Substitutions in an antibody Fv directed at a GNAT family acetyltransferase

The target is an acetyltransferase (GNAT) family protein from Flavobacteriaceae: MTTTTINQFAIKGLGLRSMDKLIHFVKQLNPNKTEELLRNRLSQMLGFDNYQCFGFYKEDKLIGMIGCWTFIKIYSGKQLAIDNVIIDAHLQSKGYGTQLLNLIETWAKNNKYESIELDAYLANNRAHKFYFGRGHKILGFHMYKKLQ

The starting Fv, with each chain numbered sequentially, is: VH: DVQLQESGPSLVKPSQTLSLTCSVTGDSSFLLKLSWIRKFPGNRLEYMGYVGLGEDDYYNPSLKSRISITRDTSKNQYYLDLNSVTTEDTATYYCANGQLSYWGQGTLVTVSA VL: DIVLTQSPATLSVTPGNSVSLSCRASQSVSNYLHWYQQKSHESPRLLIKAASTRASGIPSRFSGSGSGTDFTLSINSVETEDFGMYFCQQQSGGISTFGGGTKLEIK

Predicted structure:
């Protein structure tokens, strides 16, 4: 069982049968993409062996999600690569992101992950402040080139 | 490389529960999900379902009332239970990863009186 | 459920010739359509993923095309080891389904 609970907060693995719930969050992070496109992409991602979504719960209510890839990297070993972190946009509370990341880090340590990595967009200063405050360090730059 | 191997009885009587084990060996650190598929006489394939972490699972609606897929992380094993079998459940049963790129060898299960 | 219809059910070919196998979906599956080969007494083998991407180790004589509802597996210059069953499979959300298969046999 992969439920981790701290102070009435929990994470649980979610997959294809929870697609409607997951899309609710994914749309908030991707407002310029159609729901059809996002469903197709998330369905493909959930079909990979090394991709896992977790729902973030407060007292059994789903309030967010986090998407994660598992890699083995030469420089860092078993790595949890955080893809999406979303707390429901309609919720106004302090510390929900902190609680989610605390739960994920506990789960990752218990599952022998050696590192957690993520990318944050350059314009997202709130994310930068949040992750620096949690002890993350910059390892390099994510270089993007559109091919199509 | 990941190796998958099915095991269990080759003959089951009608109305009993069909129980199979998939043993996973090799480099399985990325295998978060496991699927069961069966092939009927006449070469028709049916996806039965998968089990993953937490509530990351899904069962074929045609089997939903009869099927259970579970895991034992300490043994790196996955289990298929199919209740109340009939002769129509005679098939070769396979386990596979979530992407269906690694398959076990399959095990033929005959349901017969 | 999304129904996948494969045609023809049986295809007879002389080695060296090329063939095309059809898979039609009852509703759009975008490009989340995969092709498998199964020879007698063997497990299925993934040939093509996401409509057109060859899986690792698959010879270049195999290719896939299509999107939405109409998909084709092409085998250029069929070899004797290619005879067997071919299945399409969709994984576009919900429960995965397989086509009924095409038997490729020697003419």

All structures and changes in binding described here come from computation, and none has been measured.

The variant VH Y50I gives a large predicted loss against the starting design. VH Y50, in CDR-H2, hydrogen-bonds to the backbone of target L16, whereas the isoleucine variant cannot be placed reliably on the target. Isoleucine has neither the reach nor the hydroxyl of tyrosine, so loss of that bond is a plausible cause.

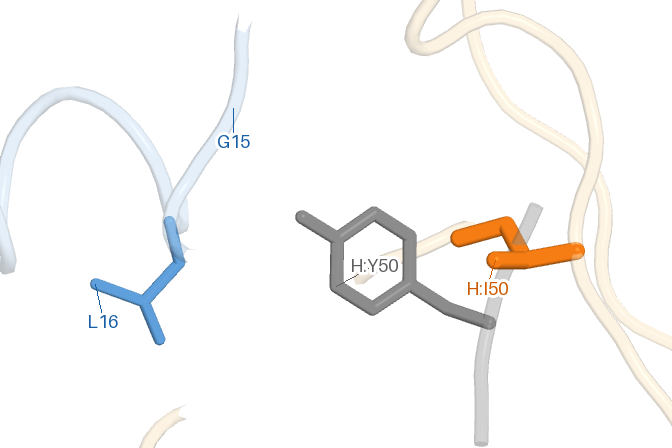
VH Y50I is shown beside target G15 and L16, with the old side chain in gray, the new one in orange and the target residues in blue. Throughout, dashed lines are the polar contacts of just the one model drawn; only those that persist from model to model count as bonds in the text.

VH Y50F/G54V is also expected to hurt badly, and it yields no dependable model of the complex. Phenylalanine keeps the ring at VH 50 but cannot form the side-chain bond to target L16. Valine adds bulk in CDR-H2 where glycine only grazes target T2 and G13. Either substitution, or both, could be responsible.

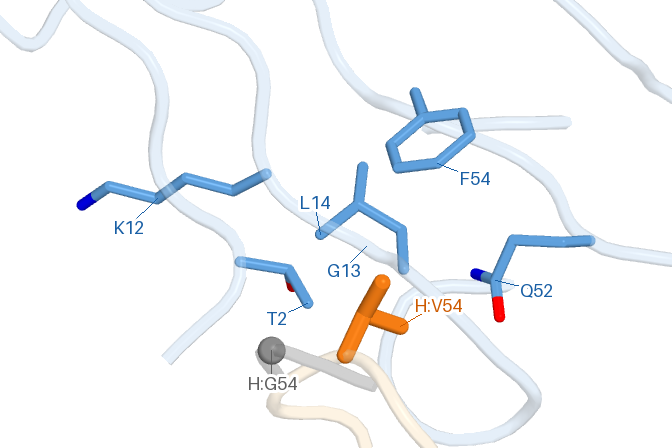
VH G54V is laid onto the earlier design's pose, near target T2, G13 and Q52.

A large predicted loss follows from VH E55L in CDR-H2. The glutamate forms a salt bridge with target K12, and its main chain hydrogen-bonds to that of target G13. With leucine, the binding mode becomes uncertain. A hydrocarbon side chain cannot pair with lysine, which suggests that the negative charge helps position this loop.

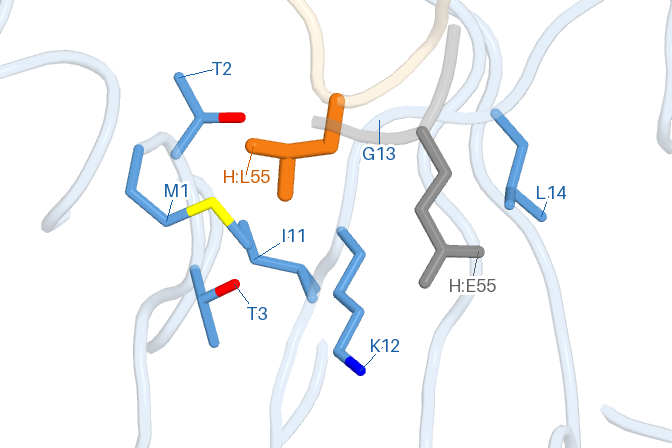
VH E55L is overlaid on the earlier design's pose, with target K12, G13 and L14 among its neighbors.

The CDR-H2 pair VH G54S/Y58E is expected to hurt severely. In the incumbent, still the starting design, VH G54 lies at the edge of target T2 and G13, and VH Y58 rests against target R17. The variant has no trustworthy placement, even though glutamate could in principle pair with arginine. The lost ring may matter, as may the backbone freedom of glycine, but the two effects are not separated.

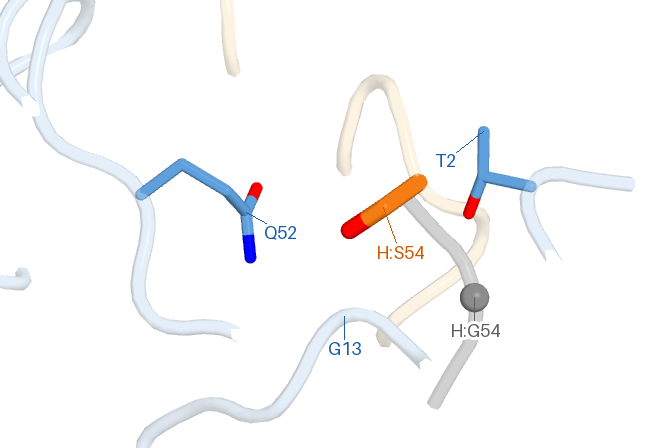
VH G54S is superimposed on the earlier design's pose, beside target T2, G13 and Q52.

VH F30W, in CDR-H1, leaves predicted binding about the same. Phenylalanine contacts target T70 and I72, while tryptophan lies against target D49. One contact surface appears to be traded for another of similar value, and the incumbent keeps phenylalanine.

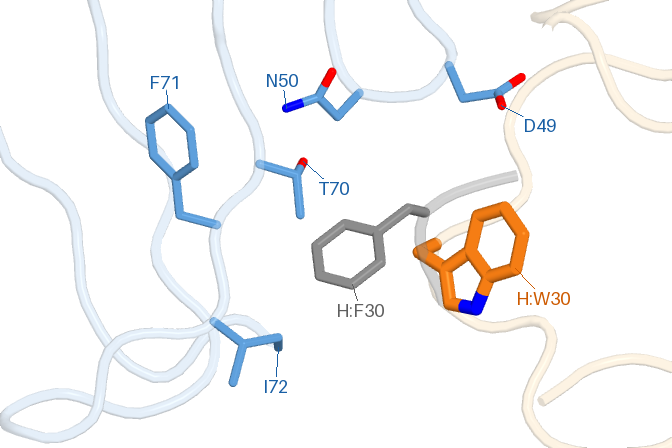
VH F30W is shown with target D49, N50, T70, F71 and I72.

Shortening another CDR-H1 side chain, with VH L32V, brings a large predicted loss. Leucine contacts target N50. Valine touches target D49, N50 and Q52 and makes a main-chain hydrogen bond with D49, while VH S29 picks up target I72. In CDR-H2, however, VH L53 leaves target T2 and Q52, and VH E55 loses its backbone bond to target G13. The shorter side chain may draw CDR-H1 closer at the expense of the neighboring loop, so added local contacts can mislead.

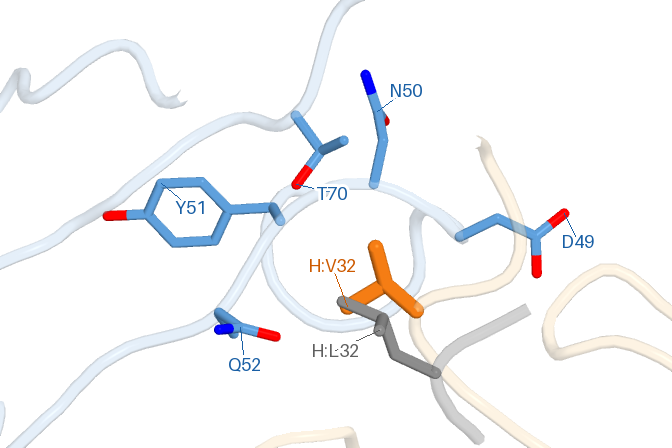
VH L32V is shown among target D49, N50, Y51, Q52 and T70.

VH L31R/VL Y32H is expected to hurt considerably. In CDR-H1, leucine's faint contact with target D49 gives way to an arginine that touches and hydrogen-bonds to target N111. In CDR-L1, histidine retains tyrosine's contact with target Q44 and bonds to the backbone and side chain of target N40. VL S30 also bonds to that asparagine, and VH K33 meets target D49. Yet VH L53 again loses target T2, and VH E55 its bond to target G13. Disturbance of CDR-H2 may outweigh the new bonds, though it cannot be assigned to either substitution.

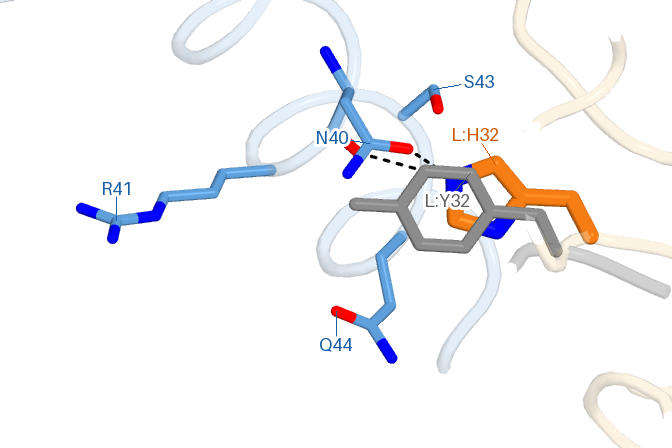
VL Y32H is shown facing target N40, R41, S43 and Q44.

VH S101T/VL Y32R produces a predicted gain and becomes the incumbent. VH 101, in CDR-H3, has no persistent target contact as either serine or threonine. At VL 32, arginine preserves the contact with target Q44 and adds hydrogen bonds to target S43 and to the backbone and side chain of target N40. A long, flexible hydrogen-bond donor suits this polar helical surface. That is a plausible explanation, but neither substitution is tested alone, and both are carried forward.

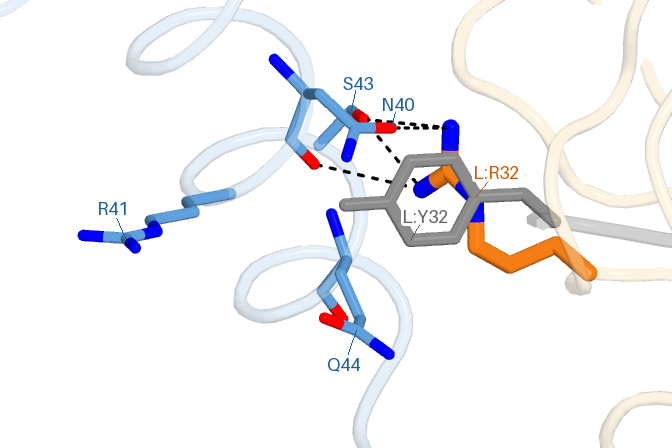
VL Y32R is shown alongside target N40, R41, S43 and Q44.

On this background, VH Q99R in CDR-H3 gives a large predicted loss. Glutamine fits against target F48 and D49, with hydrogen bonds involving both its own backbone and that of D49. The arginine variant has no reliably modelled position. Despite the nearby acid, the site appears to depend on glutamine's size and amide geometry more than on charge attraction.

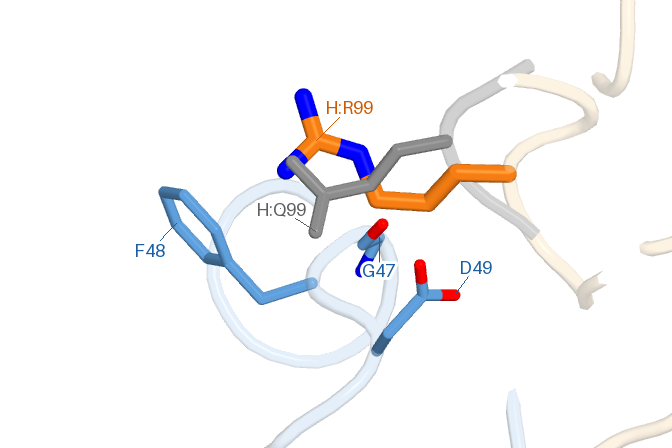
VH Q99R is shown next to target G47, F48 and D49.

VH F30Y/D56P is expected to hurt greatly. VH F30 lies on target T70, F71 and I72, but tyrosine finds no lasting contact. In CDR-H2, VH D56 sits against target L14 and G15 and shares a main-chain hydrogen bond with target G13, which proline merely brushes. VH L53 also loses target Q52, and VH E55 loses its packing and salt bridge with target K12. Proline lacks a backbone NH and restricts loop shape, which could explain the disruption, although the tyrosine may contribute.

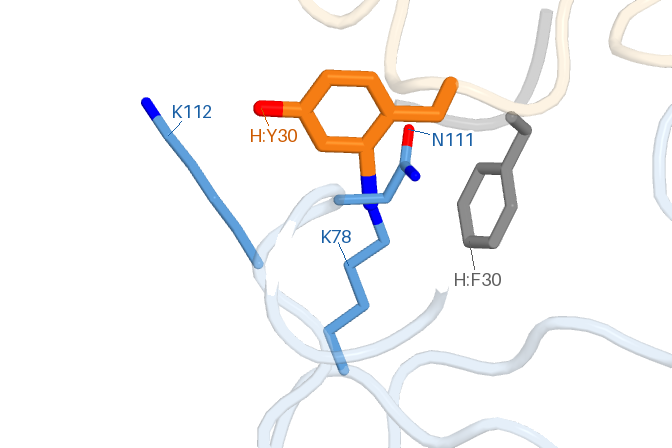
VH F30Y is shown near target K78, N111 and K112, with the old binder laid onto the new pose.

VH D57F, in CDR-H2, is expected to help and is carried forward. Aspartate engages target R17 through a salt bridge and a backbone hydrogen bond, whereas phenylalanine packs against it. VH E55 takes over both polar interactions with R17 and gains contact with target L14, giving up its salt bridge to target K12. The contact of VH Y58 with target R17 and the bond from VL R32 to the target N40 backbone also disappear. Removing a salt bridge seems affordable here because a neighboring acid replaces it, leaving the arginine with both a charge partner and an aromatic surface.

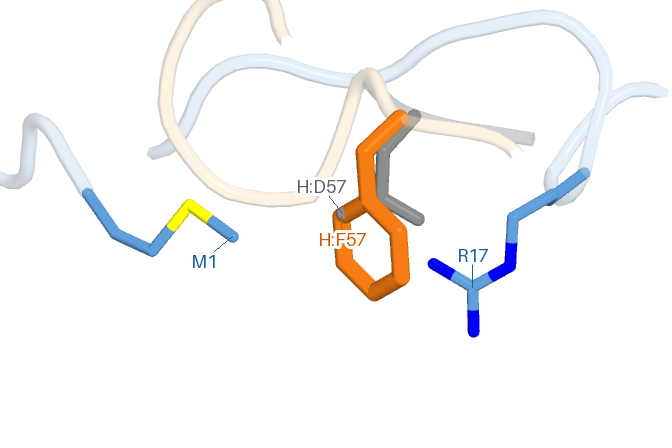
VH D57F is shown with target M1 and R17.

Predicted binding is essentially unchanged by VH L31N, and the incumbent stands. Leucine now rests on target D49, while asparagine only skims target D49, W107 and N111. VH L32 loses its main-chain bond to target D49 and its contact with target N50, but VH F30 picks up N50. This redistribution within CDR-H1 may roughly balance out.

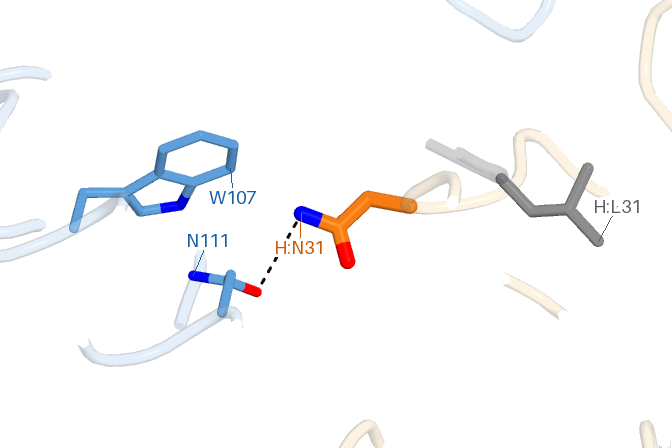
VH L31N is shown near target W107 and N111, with the old binder superimposed on the new pose.

VH D56V incurs a large predicted loss. Aspartate lies against target L14 and G15, and with valine the complex can no longer be modelled with confidence. A nonpolar side chain that branches close to the backbone may fit poorly against this target loop.

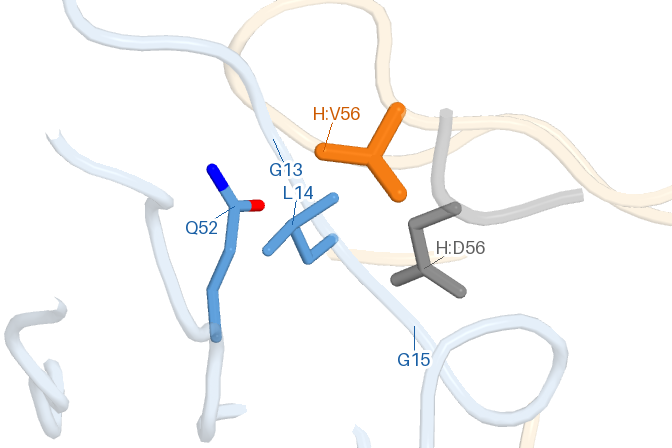
VH D56V is shown beside target G13, L14, G15 and Q52.

The smaller, polar substitution VH D56S is likewise expected to hurt substantially. Serine keeps the contact with target L14 but not that with target G15, a modest change that does not fully explain the result. Together with valine, it suggests that neither similar size nor polarity is enough, and that aspartate's carboxylate matters.

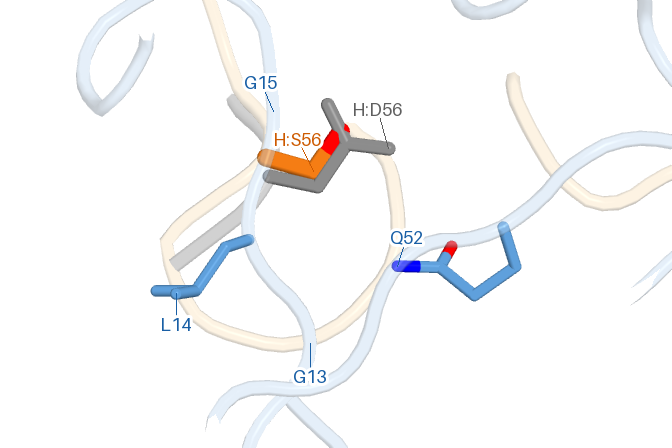
VH D56S is shown with target G13, L14, G15 and Q52.

VH F57L results in a predicted loss, though a smaller one. Leucine still contacts target R17, as phenylalanine does, but the salt bridge between VH E55 and that arginine is gone. A flat ring, which can interact favorably with a guanidinium group, may hold R17 in place for the glutamate better than an aliphatic side chain can. Phenylalanine is retained.

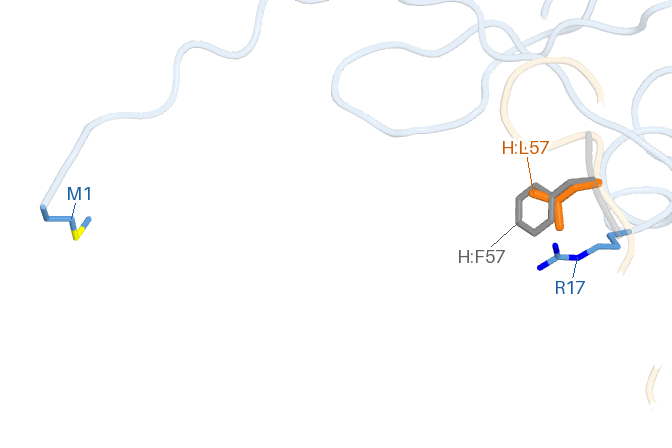
VH F57L is shown near target M1 and R17.

VH G98R, in CDR-H3, yields a predicted gain and replaces the incumbent. Glycine offers only a hydrogen bond from its backbone to target D49. Arginine keeps that bond and adds packing against target G47 and D49. Elsewhere, VH Y58 returns to target R17 and VL R32 gains a bond to target S43, while VH F30 leaves target T70. The new side chain probably fills unused space, and its charge may suit the nearby acid, although no salt bridge is seen. Unlike arginine at VH 99, it replaces no existing side-chain contact.

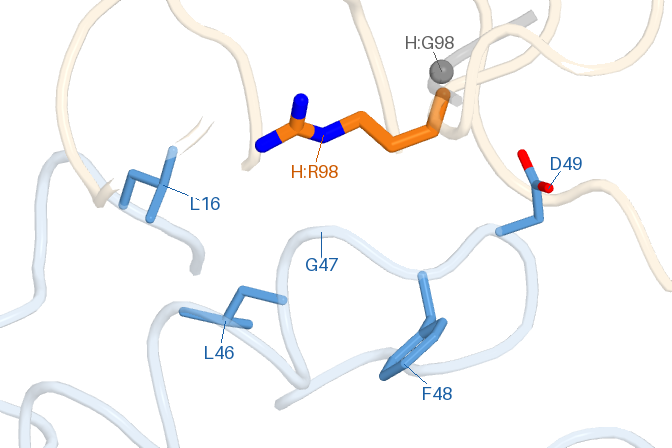
VH G98R is shown among target L16, L46, G47, F48 and D49.

The best design overall carries VH D57F/G98R/S101T and VL Y32R. It shows a large predicted gain over the start, and its interface is modelled with confidence. Its sequence is: VH: DVQLQESGPSLVKPSQTLSLTCSVTGDSSFLLKLSWIRKFPGNRLEYMGYVGLGEDFYYNPSLKSRISITRDTSKNQYYLDLNSVTTEDTATYYCANRQLTYWGQGTLVTVSA VL: DIVLTQSPATLSVTPGNSVSLSCRASQSVSNRLHWYQQKSHESPRLLIKAASTRASGIPSRFSGSGSGTDFTLSINSVETEDFGMYFCQQQSGGISTFGGGTKLEIK

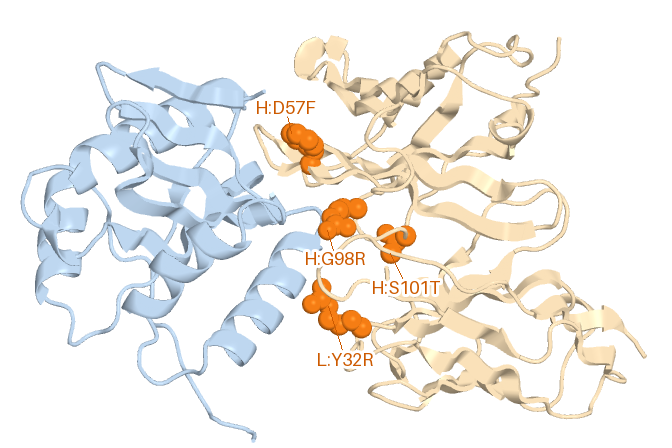
The whole final complex is shown with the target in pale blue, the binder in pale orange and the side chains that differ from the start as orange spheres.

The predictions favor a binder that holds two target loops and an adjacent helix. Around target D49, they favor glutamine at VH 99 and arginine at VH 98. In the final model these are supported by VH L31 and L32, by a hydrogen bond from VH N97 to D49, and by VH K33, which bonds to the backbone of target L46, F48 and Y51; the latter two binder positions are not varied. Along target G13 to R17, the preference is for acids at VH 55 and 56 and an aromatic ring at VH 57. VH E55 pairs with target R17, VH F57 and Y58 pack against it, and VH D56 and L53 both engage target Q52. At target S43 and Q44, a long hydrogen-bond donor such as VL R32 appears suitable, with the caveat that it arrives together with VH S101T.

The predictions argue against removing either of those acids, shortening VH L32 or placing arginine at VH 99. They also favor keeping VH Y50, although its initial bond is not evident in the final model, and, on the weaker evidence of paired substitutions, VH G54. Tryptophan at VH 30 and asparagine at VH 31 are tolerated without benefit. New contacts elsewhere are not expected to help when they come at the cost of the hold that CDR-H2 has on the target.